# A nanobody against a fungal amidase

The target was peptide-N4-(N-acetyl-beta-glucosaminyl)asparagine amidase A from Botryosphaeriales, possibly a single domain of it.

Target sequence: MGNGEIVNGHGPLTLQKALDIARDNESGVDPSVYAFLQRELQSVWSKLLAQPDDYVFTRDEFGLFNYFRQQYDGNEVATKAVQRFWNHYRNADPASRG

Starting nanobody: QVQLQESGGGLVQPGGSLRLSCAASGSTSSIFLTGWYRQDPGKGRELVALITSDGITSYAGSVKGRFTISRDNAKNTVYLEMSSLKPEDTAVYYCNANTFGDEGELESFWGQGTQVTVSS

Predicted complex (target, then binder):
Amino acid sequence: MGNGEIVNGHGPLTLQKALDIARDNESGVDPSVYAFLQRELQSVWSKLLAQPDDYVFTRDEFGLFNYFRQQYDGNEVATKAVQRFWNHYRNADPASRG
Amino acid sequence: QVQLQESGGGLVQPGGSLRLSCAASGSTSSIFLTGWYRQDPGKGRELVALITSDGITSYAGSVKGRFTISRDNAKNTVYLEMSSLKPEDTAVYYCNANTFGDEGELESFWGQGTQVTVSS
């Protein structure tokens, strides 16, 4: 379930689709895809820091956050948020346990 | 593309106060997250405080209520106001800025560090 935003040449854009496009970055990526990801990442950080011990990423937010994860070396807020996502995801979706 | 210069460290007695400054130059308009980290000799780097470009802040539990991170956009400077300092706060403090590069990549920049020493 994505937050569709029409981006030039790509149709309605979700975080998942934008991340797939960005991961193929050696072929060149429409700058509007990066602008979309940048806006979403800024929003995610603001939400996370408002509740740094409690905020649980959505699946799309996790995908976005994890795409940039290597740049947050030493950031325990980021590390704990990722751990909290996995704990919540595994506990909230019994099908994923199995 | 971003240079960070920390200042304000020094020697202080327990219970004292210091203000650290992190002045940013270069492509500063793309900075979206700034933080202070600290490192004891022989240990890993520890996150102390974070601030977003829109002013949302977060603190490590060990400093909450004693430290305040803030920003002055006109000076491209982020501050760490430290009060009620304890010997356990002794460390080299580093400023970190996260920016977006021209092709949308995330880049991370670090300052050289400033020493804070809290001893009686």

The site was largely helical, with Leu41, Trp45 and Leu49 along one stretch and Phe68, Gln71 and Tyr72 along another. The nanobody's binding loops CDR1 and CDR2 met the first stretch, while CDR3 reached both. Numbering is sequential along each chain, without an antibody scheme.

Every structure, and every gain, loss or tie in binding, was computed rather than measured. Each round modified the reference, meaning the best nanobody so far.

## CDR1 and CDR2 at Trp45 and Leu49

The predicted effect of Leu33→Asn on binding was strongly detrimental. This CDR1 leucine had packed on target Trp45, and the variant could not be placed reliably. A polar amide was probably a poor substitute for hydrocarbon against the indole ring.

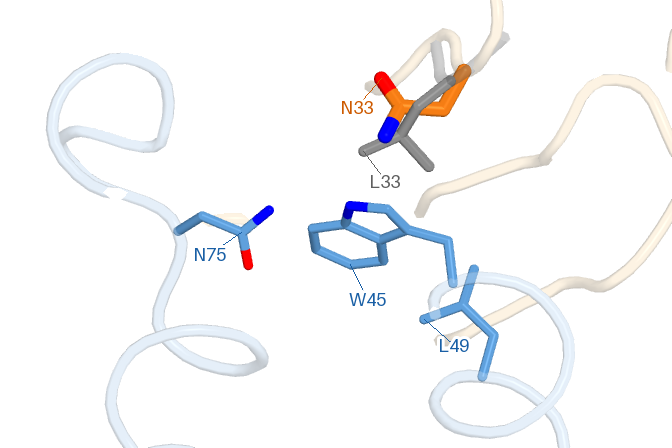
Leu33→Asn overlaid on the earlier pose near target Trp45, Leu49 and Asn75, with the old side chain gray, the new one orange and target residues blue. These views use one predicted model apiece and draw its polar contacts as dashes; the text counts only contacts that most of the models share.

The model suggested that Ser58→Gln left affinity far lower than before. The CDR2 serine had rested against target Leu49 and Pro52, whereas glutamine yielded no dependable pose. The longer side chain may have lacked room.

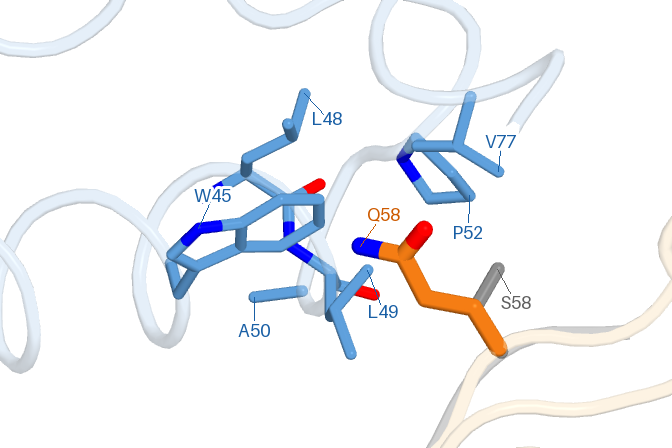
Ser58→Gln overlaid on the earlier pose near target Leu49, Ala50 and Pro52.

## The CDR2 and CDR3 flanks

Introduced into the reference, Ile56→Val + Leu106→Ser boosted predicted binding, and the pair was kept. In CDR2, valine retained target Ser46 and Leu49 but let go of Ala50. In CDR3, serine kept Phe68, lost Tyr72 and replaced leucine's packing and backbone hydrogen bond at Gln71 with its own hydrogen bond. Binder Ser108 also gained Gln71, while Ser58 left Pro52. Neither replacement could be credited separately.

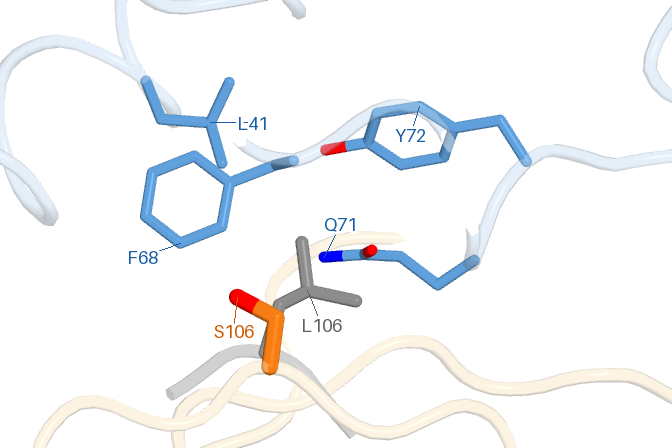
Leu106→Ser beside target Phe68, Gln71 and Tyr72.

Leu33→Ser + Glu105→Ser gave a much looser predicted binder than the reference, with no convincing pose. Glu105 had only grazed target Tyr34, so losing leucine's cover of Trp45 was the likelier cause, as with asparagine.

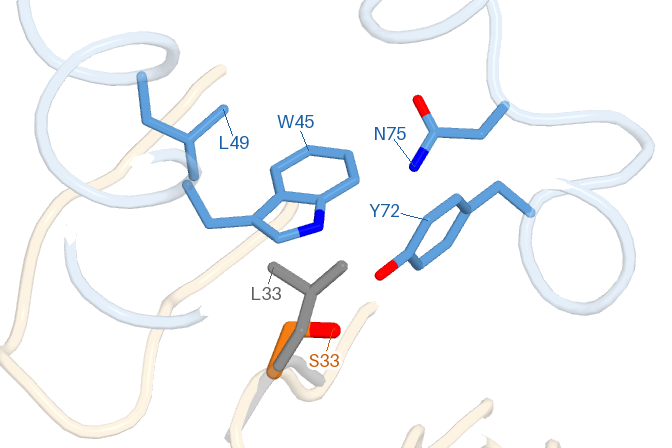
Leu33→Ser overlaid on the earlier pose near target Trp45, Leu49 and Tyr72.

Relative to the reference, Ser106→Gly raised predicted affinity and was carried forward. Glycine gave up the hydrogen bond to target Gln71 and only brushed it and Phe68, while binder Thr52 gained packing and a hydrogen bond at target Ser46. The side chain at 106 appeared dispensable, although the local contacts did not explain the gain.

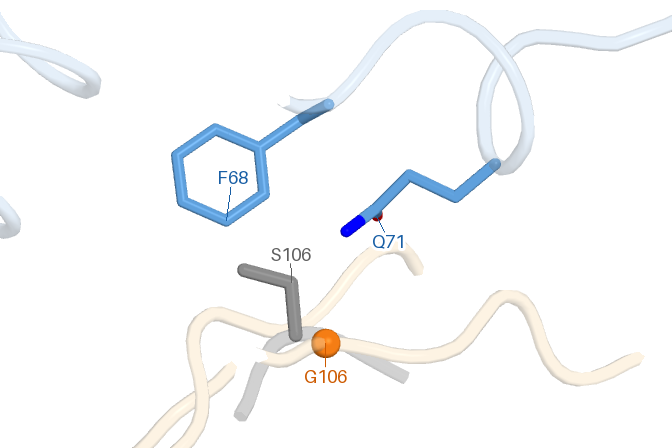
Ser106→Gly beside target Phe68 and Gln71.

## CDR3 around Tyr34 and Tyr67

The computed effect of Asp102→Leu + Glu105→Gly was favorable, making this the new reference. Neither acidic residue had held a steady contact. Leu102 now packed on target Val29, Tyr34 and Leu37, with a backbone hydrogen bond to Tyr67, while Gly105 skimmed Tyr67, Phe68 and Gln71. Covering that hydrophobic patch plausibly outweighed the packing lost between binder Phe32 and target Gln71, and between Thr52 and Ser46, though glycine may also have helped.

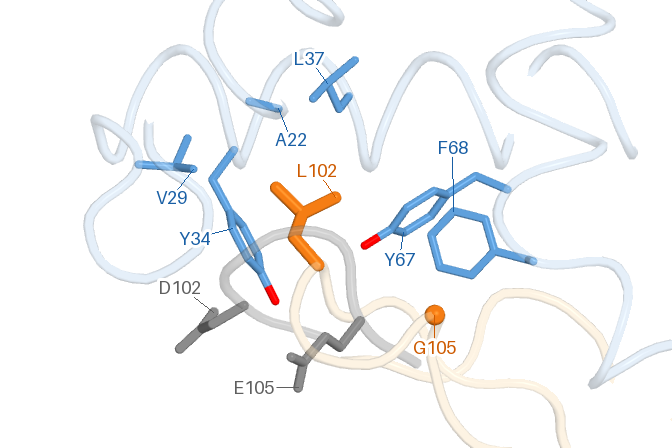
Asp102→Leu + Glu105→Gly near target Val29, Tyr34, Leu37 and Tyr67, with the old binder overlaid on the new pose.

According to the model, Glu103→Arg left affinity about where it was, and the reference stood. Glutamate had grazed target Glu26 and Tyr67; arginine grazed Ser27, and binder Leu102 gained Ala22. Such tolerance of charge reversal suggested a peripheral position.

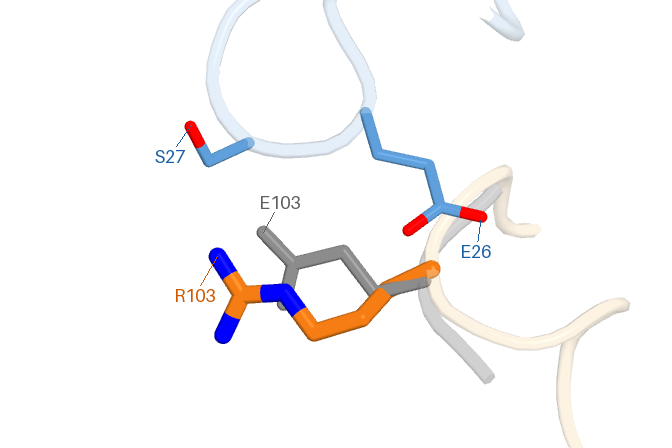
Glu103→Arg beside target Glu26 and Ser27.

Applied to the same reference, Glu103→Arg + Gly106→Ser scarcely altered predicted binding and was not adopted. Arginine packed on target Ser27, and serine recovered its Phe68 packing and Gln71 hydrogen bond. These extra contacts brought no evident advantage.

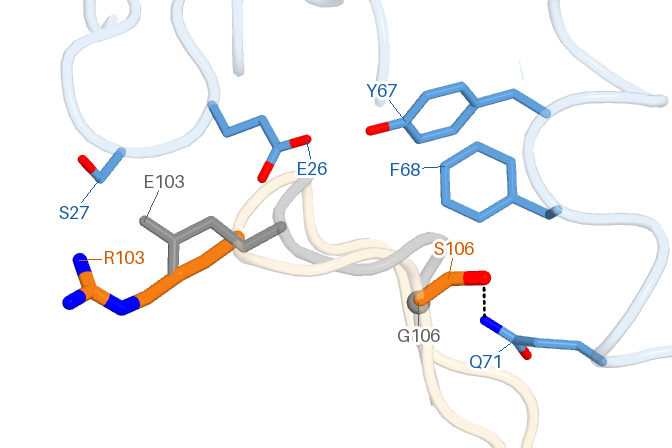
Glu103→Arg + Gly106→Ser near target Glu26, Ser27, Phe68 and Gln71.

Leu33→Tyr + Leu102→Phe was expected to bind far more loosely than the reference. One leucine had covered target Trp45 and the other the Tyr34 patch, and no credible pose emerged without them. Either ring might have fitted poorly, although position 33 had also fared badly with smaller polar residues.

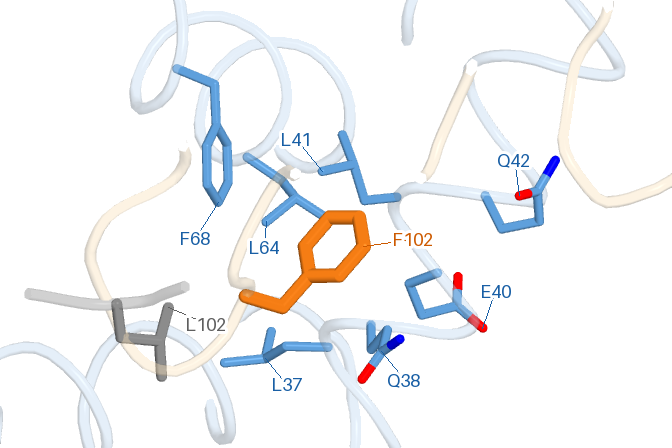
Leu102→Phe overlaid on the earlier pose near target Leu37, Leu41 and Phe68.

## The contacts at Gln38 and Gln71

Against the reference, Ser30→Ala + Thr99→Asp kept predicted affinity near baseline and was set aside. Binder position 30 still brushed target Gln38. Position 99 still bonded to Gln71 through its backbone, which probably explained its tolerance of a different side chain.

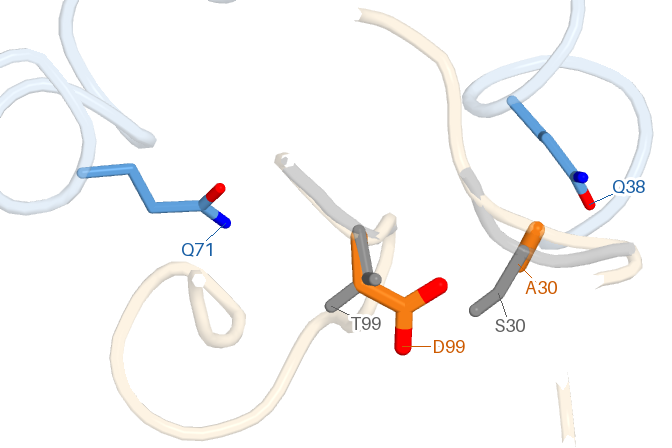
Ser30→Ala + Thr99→Asp beside target Gln38 and Gln71.

The modelled effect of Gly106→Ser alone was essentially neutral, so glycine stayed. Serine again packed on target Phe68 and bonded to Gln71, and binder Leu102 added packing on Tyr67. Glycine's earlier advantage thus seemed to depend on the surrounding loop sequence.

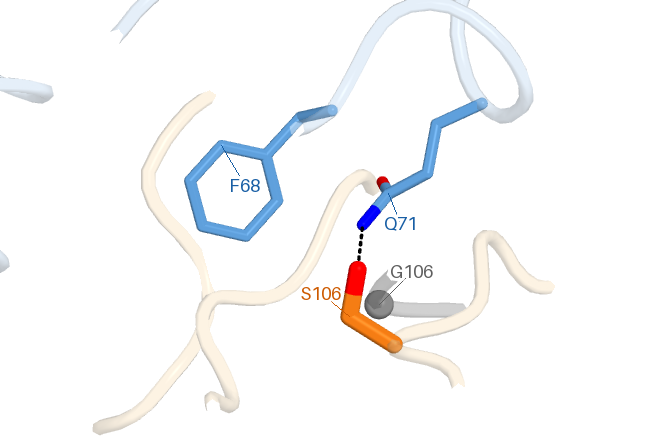
Gly106→Ser beside target Phe68 and Gln71.

The model put affinity with Asn98→Glu + Thr99→Gly far below the reference. Asn98 had packed on target Gln71 and hydrogen-bonded to both its side chain and backbone. Glutamate, whose side chain normally cannot donate a hydrogen bond, kept only the packing, and Gly99 lost its backbone bond. Binder Gly101 gained a bond to target Tyr34, but CDR1 and CDR2 lost contacts with Gln38, Tyr72 and Gln42. Together, the replacements seemed to have undone a polar anchor.

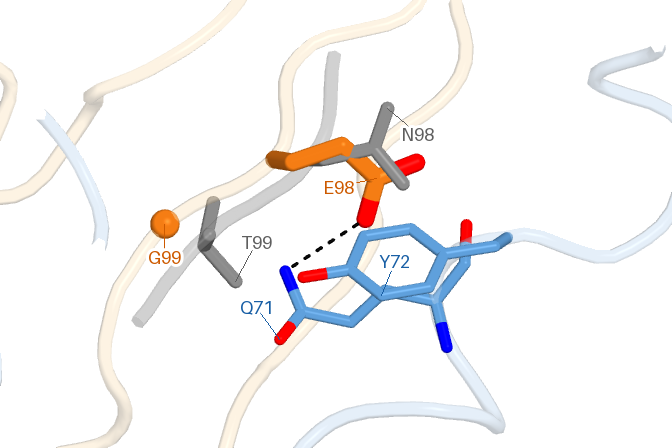
Asn98→Glu + Thr99→Gly beside target Gln71 and Tyr72.

Placed in the reference, Gly104→Asn + Ser108→Gly severely impaired predicted binding. Asn104 lost glycine's light touch on target Tyr67, and Gly108 largely withdrew from Gln71. New contacts formed at target Tyr34, Gln38 and Gln42, but binder Ser29, Phe32 and Thr52 released Gln38, Tyr72 and Trp45, respectively. Moving a glycine may have reshaped CDR3, since the local losses alone looked modest.

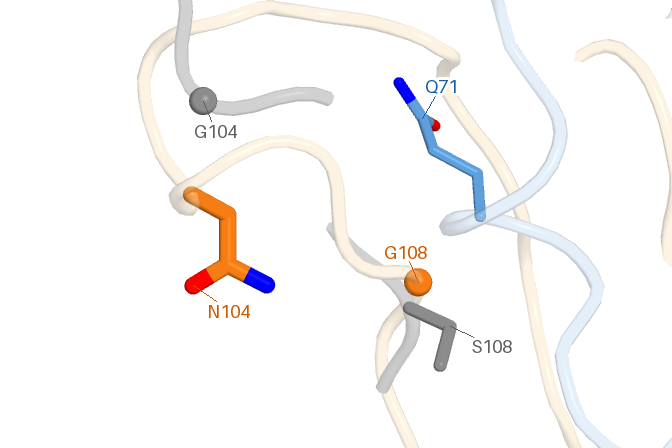
Gly104→Asn + Ser108→Gly, shown at target Gln71.

## CDR2 at Gln42 and Ser46

Ile51→Leu + Asp54→Trp produced a far weaker predicted binder than the reference. Asp54 had hydrogen-bonded to target Gln42 and Ser46. Tryptophan kept a bond to Ser46 and packed on Gln42 and Trp45, while position 51 lost its faint contact with Leu49. The pose shifted, separating binder Ser29, Phe32 and Leu50 from target Gln38, Leu41 and Leu49. The bulky indole may have forced that movement.

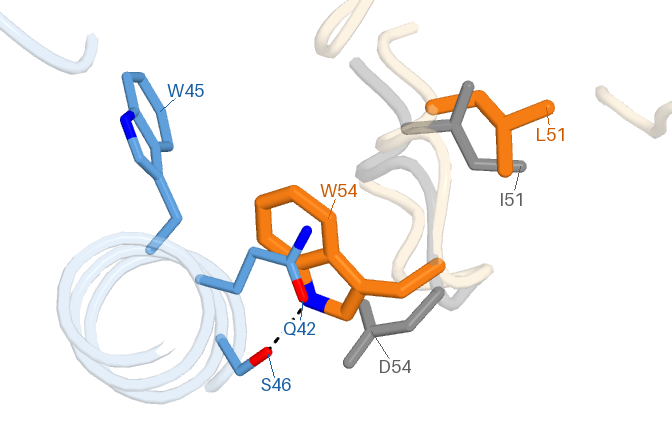
Ile51→Leu + Asp54→Trp beside target Gln42, Trp45 and Ser46.

## CDR3 at Leu37 and Phe68

With the reference as baseline, Phe100→Ala + Glu107→Asp lowered predicted affinity. Phe100 had spanned target Tyr34, Leu37, Gln38, Leu41 and Phe68; alanine reached only Gln38 and Phe68. Binder Leu102 also lost Val29, Leu37 and its Tyr67 bond, though CDR1 and CDR2 gained packing at Gln42 and Ser46. Position 107 merely grazed Gln71 either way, so the missing ring was the likelier cause.

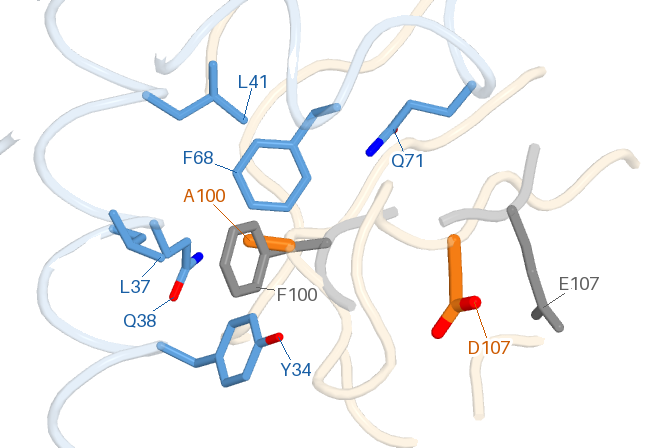
Phe100→Ala + Glu107→Asp among target Tyr34, Leu37, Leu41, Phe68 and Gln71.

The predicted effect of Leu102→Val + Gly105→Ser was detrimental. Valine packed on target Tyr34 and bonded to it through the backbone, but no longer engaged Val29, Leu37 or Tyr67. Ser105 gained a backbone bond to Gln71. Valine's shorter reach probably mattered, although a cost from serine could not be excluded.

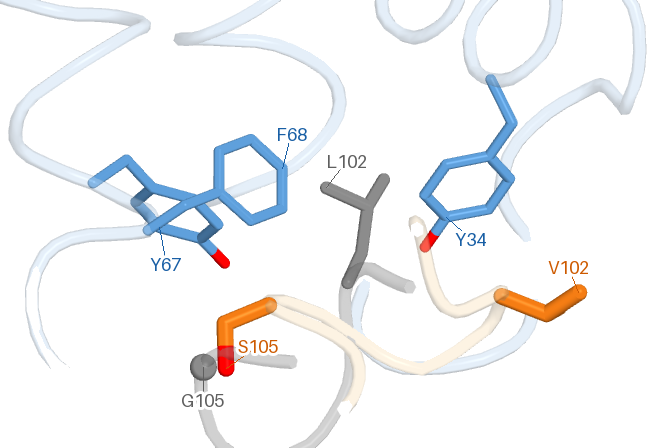
Leu102→Val + Gly105→Ser near target Tyr34, Tyr67 and Phe68, with the old binder overlaid on the new pose.

## The interface as a whole

The best design carried Ile56→Val + Asp102→Leu + Glu105→Gly + Leu106→Gly. It had a confidently modelled interface and was predicted to bind far better than the starting nanobody.

Final nanobody: QVQLQESGGGLVQPGGSLRLSCAASGSTSSIFLTGWYRQDPGKGRELVALITSDGVTSYAGSVKGRFTISRDNAKNTVYLEMSSLKPEDTAVYYCNANTFGLEGGGESFWGQGTQVTVSS

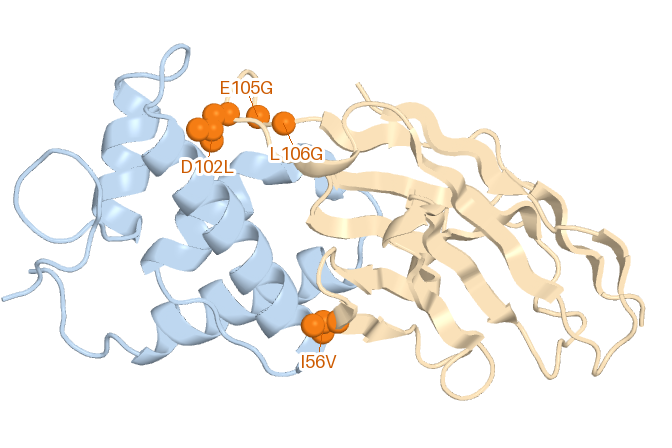
The final complex, with the target pale blue, the binder pale orange and side chains that differ from the start as orange spheres.

The predictions favored hydrophobic side chains matched to their sites: binder Leu33 on target Trp45, Phe100 among Tyr34, Leu37, Leu41 and Phe68, and Leu102 reaching Val29, Tyr34 and Leu37. Binder Phe32, Leu47, Leu50, Thr52 and Val56 extended the packing from target Leu41 through Leu49 to Val77. The favored polar partners were compact, with Asn98 and the backbone of residue 99 holding target Gln71, and Asp54 meeting Gln42 and Ser46.

Small residues suited binder positions 58, 105 and 106, while 30, 99 and 103 tolerated the alternatives tried. The predictions argued most directly against asparagine at 33 and glutamine at 58. On the less certain evidence of paired replacements, they also discouraged other departures from Leu33, shrinking Phe100, resizing Leu102, adding bulk at 54, and disturbing Asn98, Gly104 or Ser108.